Side-chain changes in a minibinder designed against RecX

The target was RecX from Gammaproteobacteria, a regulator of the recombination protein RecA. The site was a largely helical surface with acidic, basic and nonpolar side chains, and the binder was a helical protein of 90 residues.

Target sequence: MTIRVAAMNLLARREYSMKELVSRLVNKFPKEEVMETLEQLKNENLQSDLRYAEMRVRVRSKAGYGSLFIENELVSAGLDAELVSSVIRSSDLDWVHLAAIQKQKKVFKDDAHLRRYLYRKGFENSVIQKVIKGE

Starting binder sequence: MSKLDKLVDEYVERAKEIHKAGGSIEEQVQAMQDFQDALFKLADEDDSISEDDVFEAIDKGRNKNVKMQKENEVDIEALALGIEKKGREN

A model of the two together, with the target as the first chain:
């Protein structure tokens, strides 16, 4: 099995960041050949960090995670921080509404319990404050 | 160095180690979750530490991690160019 075939088999299943795709292939193939092949796939637009980021924003926001969680995940996936900020901003998601949905899914002991939960989900403080106020 | 600053530094170092080892995105997410849990536990045990102090520490850790990841980014294009130069013959 060639590096290109192995990479295309992964990409046929979902989007991958360049970093994750490298990590999966260097276990089986020489690093220099992996990097050369993956650069070719990036240039052919078969691998795209942009499409990966857009997919993660969609998946995580629907799962109830805030923008700061998604930012940390995408930066950890090796994406450029400016690209990450741009993708999150351009998504035009209503973070206050998304956080309010999380508030309604559970019973919280008090505002402190709710605040800790929403912070753990990665919502910004300004978003959390609006949810606590009922806005 | 405050107890909060110690936890921030430990998180950033753990995140750096995970990054350099080629660790998974899940490992990075878990490191942040563990960091948050440790900060809230510290605040529960120490009345001098407010929730706002914890939130500031979380933000500090996140920002330092973003900077660390940017500074340690792999340059795939430079490696590809180096391989191309070696392939010449005739």
């Amino acid at each position: 099995m060639t590096i290109r075939v192995a990479a295309m088999n992964l990409l046929a299943r979902r989007e991958y960041s360049m970093k994750e795709l490298v990590s999966r292939l260097v276990n089986k193939f020489p690093k220099e050949e992996v990097m050369e092949t993956l650069e070719q796939l990036k240039n052919e637009n078969l691998q795209s960090d942009l499409r990966y980021a857009e997919m993660r924003v969609r998946v995580r926001s629907k799962a109830g995670y805030g923008s700061l969680f998604i930012e940390n995940e995408l930066v950890s996936a090796g994406l450029d921080a400016e690209l990450v900020s741009s993708v999150i901003r351009s998504s035009d998601l209503d973070w206050v509404h998304l956080a309010a949905i999380q508030k309604q899914k559970k019973v919280f002991k008090d505002d402190a319990h709710l605040r800790r939960y929403l912070y753990r989900k990665g919502f910004e403080n300004s978003v959390i404050q609006k949810v606590i106020k009922g806005e | 160095m405050s107890k909060l600053d110690k936890l921030v530094d430990e998180y950033v170092e753990r995140a750096k180690e995970i990054h350099k080892a080629g660790g998974s995105i899940e490992e990075q997410v878990q490191a942040m979750q563990d960091f948050q849990d440790a900060l809230f536990k510290l605040a529960d045990e120490d009345d001098s530490i407010s929730e706002d102090d914890v939130f500031e520490a979380i933000d500090k850790g996140r920002n330092k991690n973003v900077k660390m990841q940017k500074e340690n980014e792999v340059d795939i294009e430079a490696l590809a160019l180096g391989i191309e130069k070696k392939g010449r013959e005739n």

All structures were computed, and every effect on binding was judged from a predicted interface, with nothing measured. Each design was made from the best one so far, called the working design, and compared with it. Mutations always refer to the binder.

Q28L altered a glutamine in binder helix 2 that rested against target S76. The design ranked lower and was set aside. Leucine only grazed S76, and binder I76 lost contact with target M18. Glutamine may have fitted better beside the small polar serine than a branched hydrocarbon did.

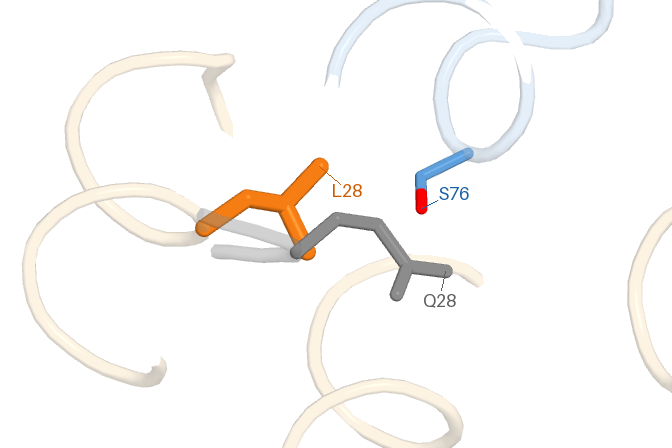
Q28L beside target S76, with the old side chain in gray, the new one in orange and target residues in blue. These views use one predicted model apiece and draw its polar contacts as dashes; the text goes by what most predictions agree on, which may be fewer bonds.

Q36M replaced a helix 2 glutamine that made only glancing contact with target Y119 and R120. The result was a predicted gain, and this became the working design. Methionine lay against R120, where its flexible, nonpolar chain probably suited the hydrocarbon stem of the arginine.

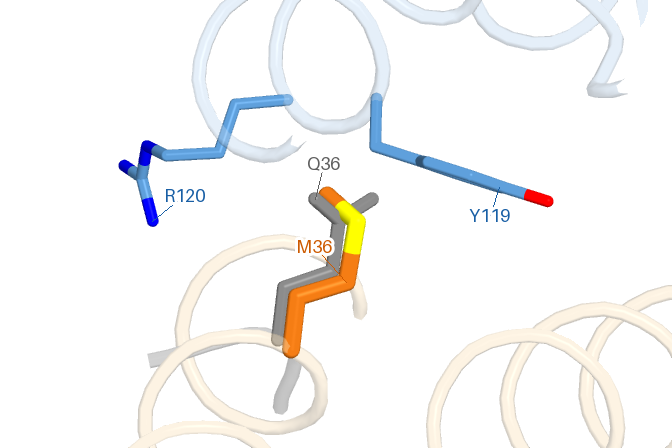
Q36M with target Y119 and R120.

In helix 3, Q69Y exchanged a glutamine touching target V75 for tyrosine. The ranking was essentially unchanged, and the mutation was not kept. The ring reached both V75 and S76 of the target, but the wider contact brought no evident benefit.

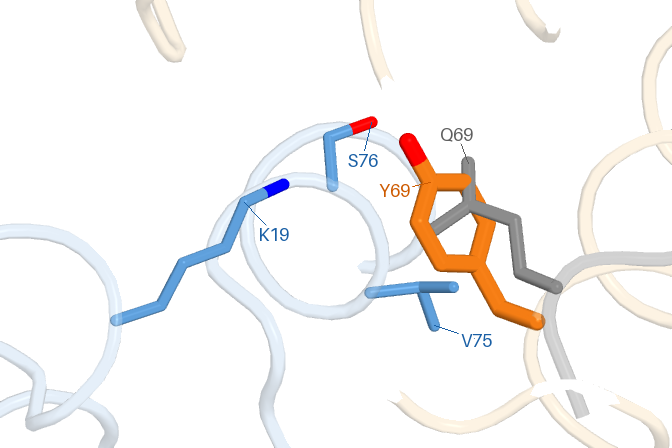
Q69Y with target K19, V75 and S76.

V29K put lysine in place of a helix 2 valine that sat against target F69 and E73. The modelled interface deteriorated, so valine stayed. Lysine still met F69, but it lost E73 and brought its positive charge near target R60. Repulsion and poorer nonpolar packing were both plausible causes.

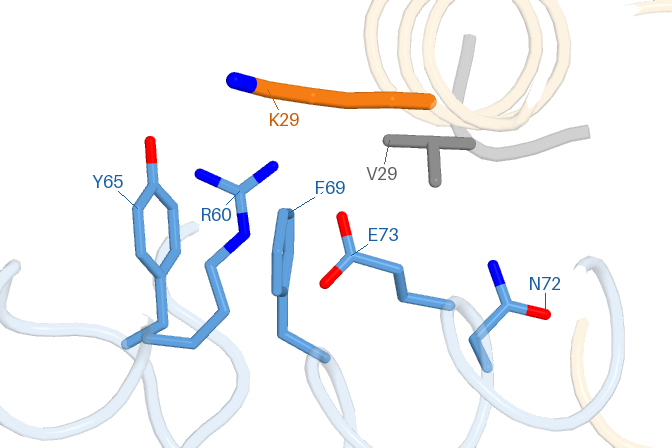
V29K near target R60, F69 and E73.

R62Y changed a helix 3 arginine that leaned on target L68. This was predicted to destabilize the complex and was discarded. Tyrosine contacted target E71 and N72 instead, and the binder shifted on the site. A rigid ring may have been unable to fit where the flexible arginine had lain.

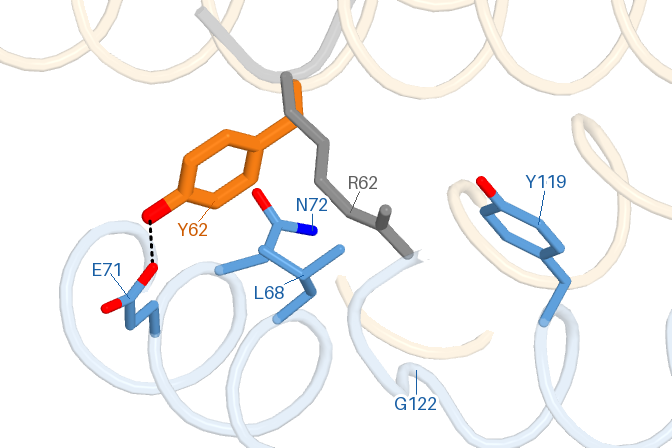
R62Y among target L68, E71 and N72.

Q28R+E77Q altered the glutamine next to target S76 and a helix 4 glutamate with no consistent partner. The pair produced a large predicted loss and was dropped. Binder R28 formed a hydrogen bond to the S76 backbone but stood close to the like charge of target K19, while Q77 found no stable contact. Binder V29 also lost target E73, and binder N65 lost its hydrogen bond to target N72. Repulsion from K19 was a likely contributor, although neither mutation was tested alone.

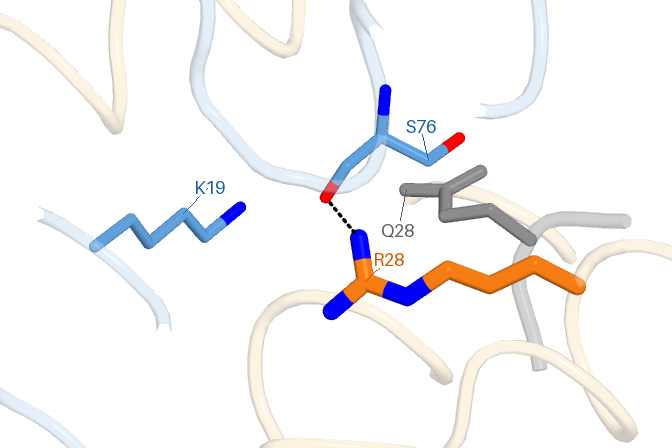
Q28R with target K19 and S76.

E77D shortened the same unengaged glutamate. The design ranked about level and was not adopted. Aspartate made no lasting contact either, consistent with a position that contributed little to the interface.

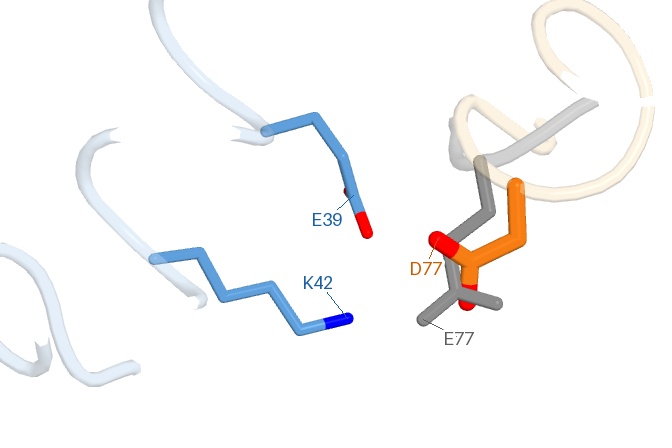
E77D near target E39 and K42.

D37E+V66E changed a helix 2 aspartate salt-bridged to target R120 and a helix 3 valine touching target V75. There was no clear predicted gain or loss, and the working design stood. Binder E37 kept the salt bridge and also lay along R120, whereas E66 only brushed target V75 and A81. The hydrogen bond from binder N65 to target N72 disappeared. Either the changes mattered little or their effects offset each other.

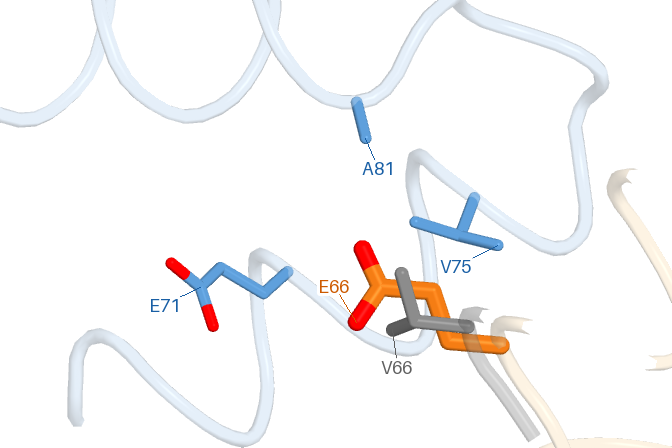
V66E with target E71, V75 and A81.

I25L+R62H replaced a helix 2 isoleucine in contact with target E73 and A77, together with the arginine beside target L68. The design ranked lower and was not carried forward. Binder L25 kept E73 but traded A77 for S76. Binder H62 touched target L68, E71 and N72 and hydrogen-bonded to E71. As with tyrosine at this position, the binder shifted, which suggested that a ring fitted poorly here, though I25L could have shared responsibility.

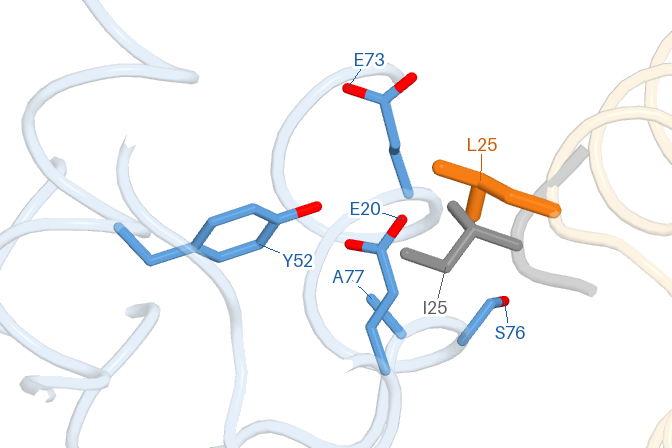
I25L with target E73, S76 and A77.

I76V trimmed a helix 4 isoleucine that had no persistent target contact in the working design. The ranking hardly moved, and isoleucine was retained. Valine did reach target M18 and M35, so the contacts alone did not explain the flat result.

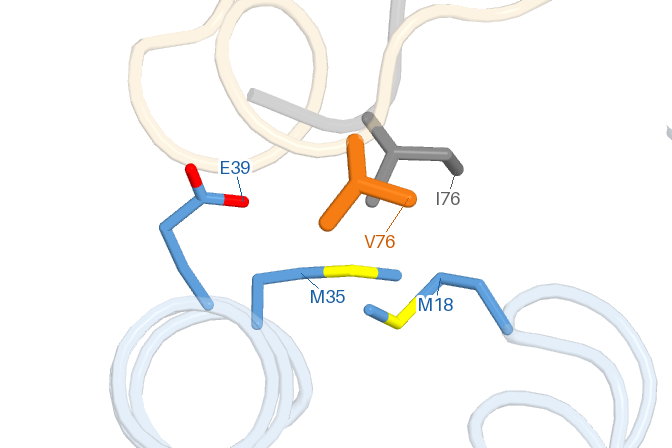
I76V with target M18, M35 and E39.

N65F replaced the helix 3 asparagine that hydrogen-bonded to target N72. The modelled interface improved, and the mutation joined Q36M in the working design. Phenylalanine settled against target V75 and S76, and binder Q69 gained a hydrogen bond to the V75 backbone. Covering this patch with a ring was apparently worth more than the original polar contact.

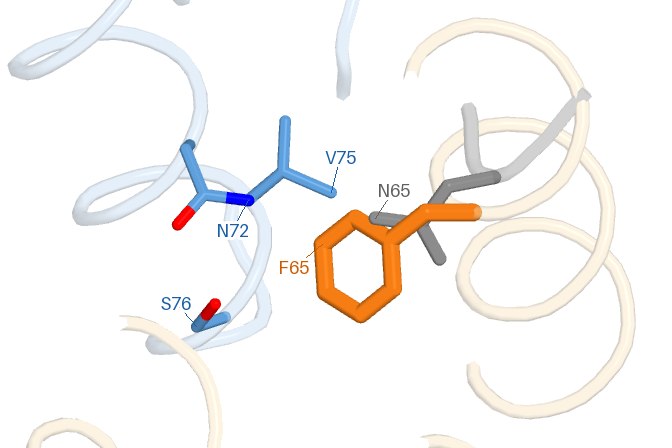
N65F with target N72, V75 and S76.

M36D substituted aspartate for the methionine lying against target R120. The design ranked far lower and was rejected. The binder could no longer be placed reliably, so no new contacts could be assigned. An acid might seem a natural partner for arginine, but the three residues tried here suggested a need for length and nonpolar surface, both of which aspartate lacks.

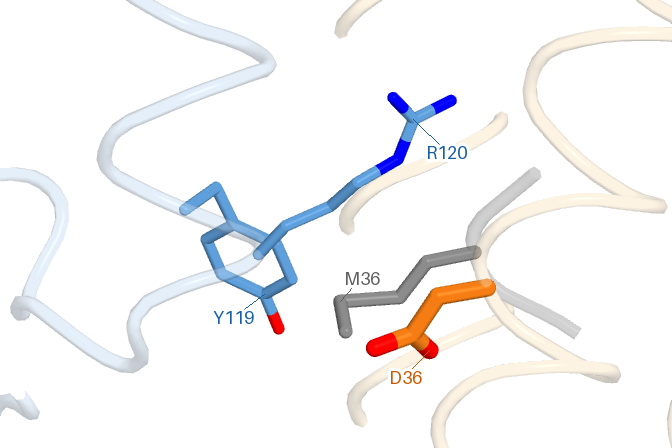
M36D beside target Y119 and R120.

V29L+F55W enlarged the valine against target F69 and E73 and a helix 3 phenylalanine against target R115 and Y119. Together they were predicted to stabilize the complex, and both entered the working design. Binder L29 kept its neighbours and added target N72. Binder W55 left R115 and spanned target L68, Y119 and N125. Binder M36 and F40 now also met Y119, and F40 reached R120, while binder Q33 lost its contacts with the R120 side chain. Fuller nonpolar packing probably accounted for the gain, but it could not be assigned to either mutation alone.

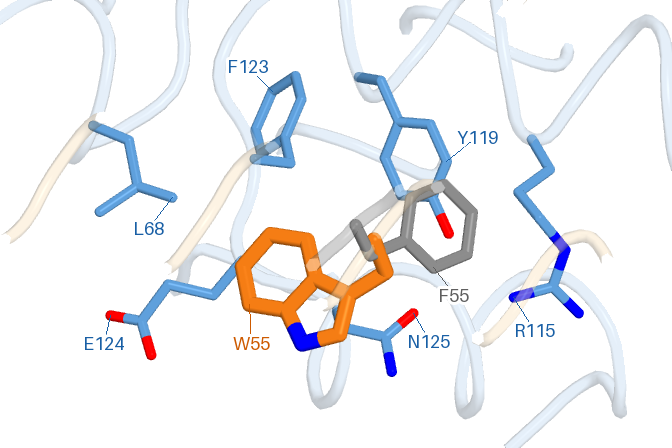
F55W with target L68, R115, Y119 and N125.

E73D shortened a glutamate in a binder loop that had no regular partner on the target. The modelled interface was neither better nor worse, and the change was left out. Aspartate sat near the like charge of target D80 without apparent cost, perhaps because a loop can accommodate such an approach.

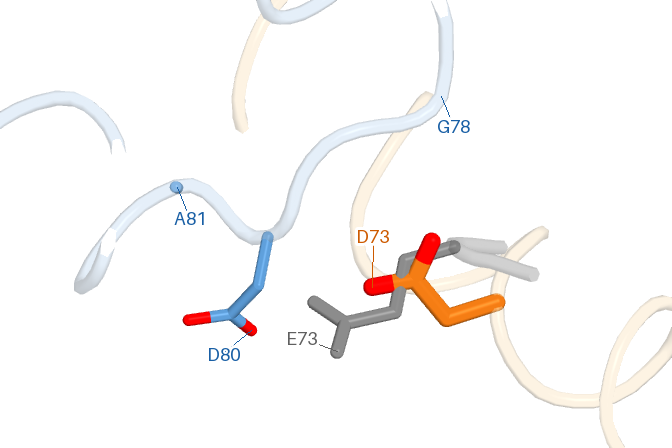
E73D near target G78, D80 and A81.

D37E+L79E altered the aspartate paired with target R120 and a helix 4 leucine touching target M35. The design ranked much as before and was not taken up. Binder E37 again preserved the salt bridge, while E79 made no sustained contact. The contact with M35 therefore seemed dispensable, at least alongside D37E.

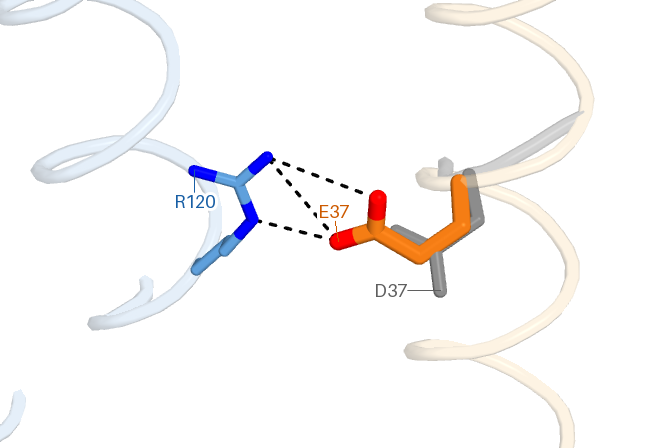
D37E with target R120.

F65Y added a hydroxyl to the ring covering target V75 and S76. The predicted effect was neutral, so phenylalanine remained. Tyrosine stayed against V75 and hydrogen-bonded to S76, suggesting that the ring shared by both residues was the useful feature.

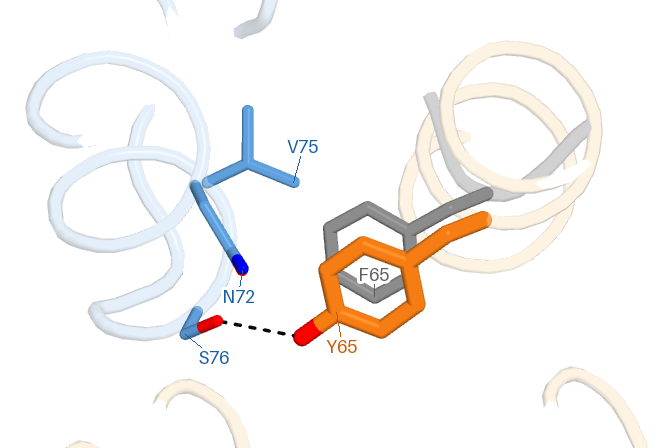
F65Y with target N72, V75 and S76.

The best design overall carried V29L+Q36M+F55W+N65F. It ranked far higher than the starting design, and its interface was predicted with confidence.

Final binder sequence: MSKLDKLVDEYVERAKEIHKAGGSIEEQLQAMQDFMDALFKLADEDDSISEDDVWEAIDKGRNKFVKMQKENEVDIEALALGIEKKGREN

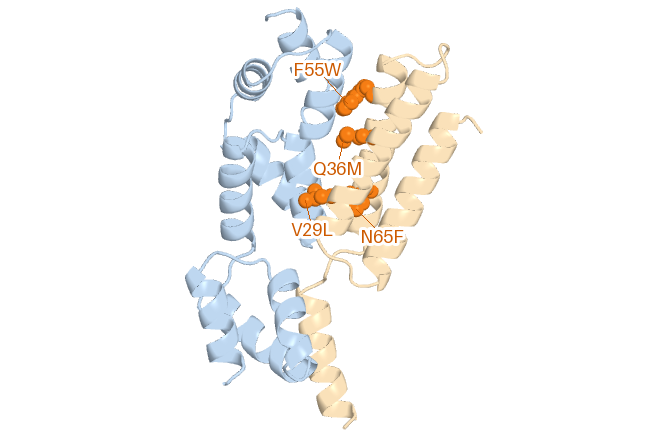
The final complex, with the target in pale blue, the binder in pale orange and the side chains that differ from the start as orange spheres.

The predictions favored a binder whose helices 2 and 3 covered two regions of RecX with nonpolar side chains. Around target Y119 and R120, they preferred methionine at binder position 36, alongside F40 and W55. Acidic binder residues bordered this cluster, with D44 and E51 pairing with target R116, and either aspartate or glutamate at 37 pairing with R120. Along the target helix from L68 to A77, they favored phenylalanine or tyrosine at binder position 65 and a nonpolar residue at 29, where leucine was supported only jointly with W55. Binder I25, Q28 and R62 were best left in place, the last forming a salt bridge with target E71 in the final model.

The predictions argued against aspartate at binder position 36, leucine at 28, rings at 62, and positive charges at 28 or 29, near target K19 and R60. They were largely indifferent to the changes tried at position 69, in the loop and in helix 4, where added contacts did not raise the ranking.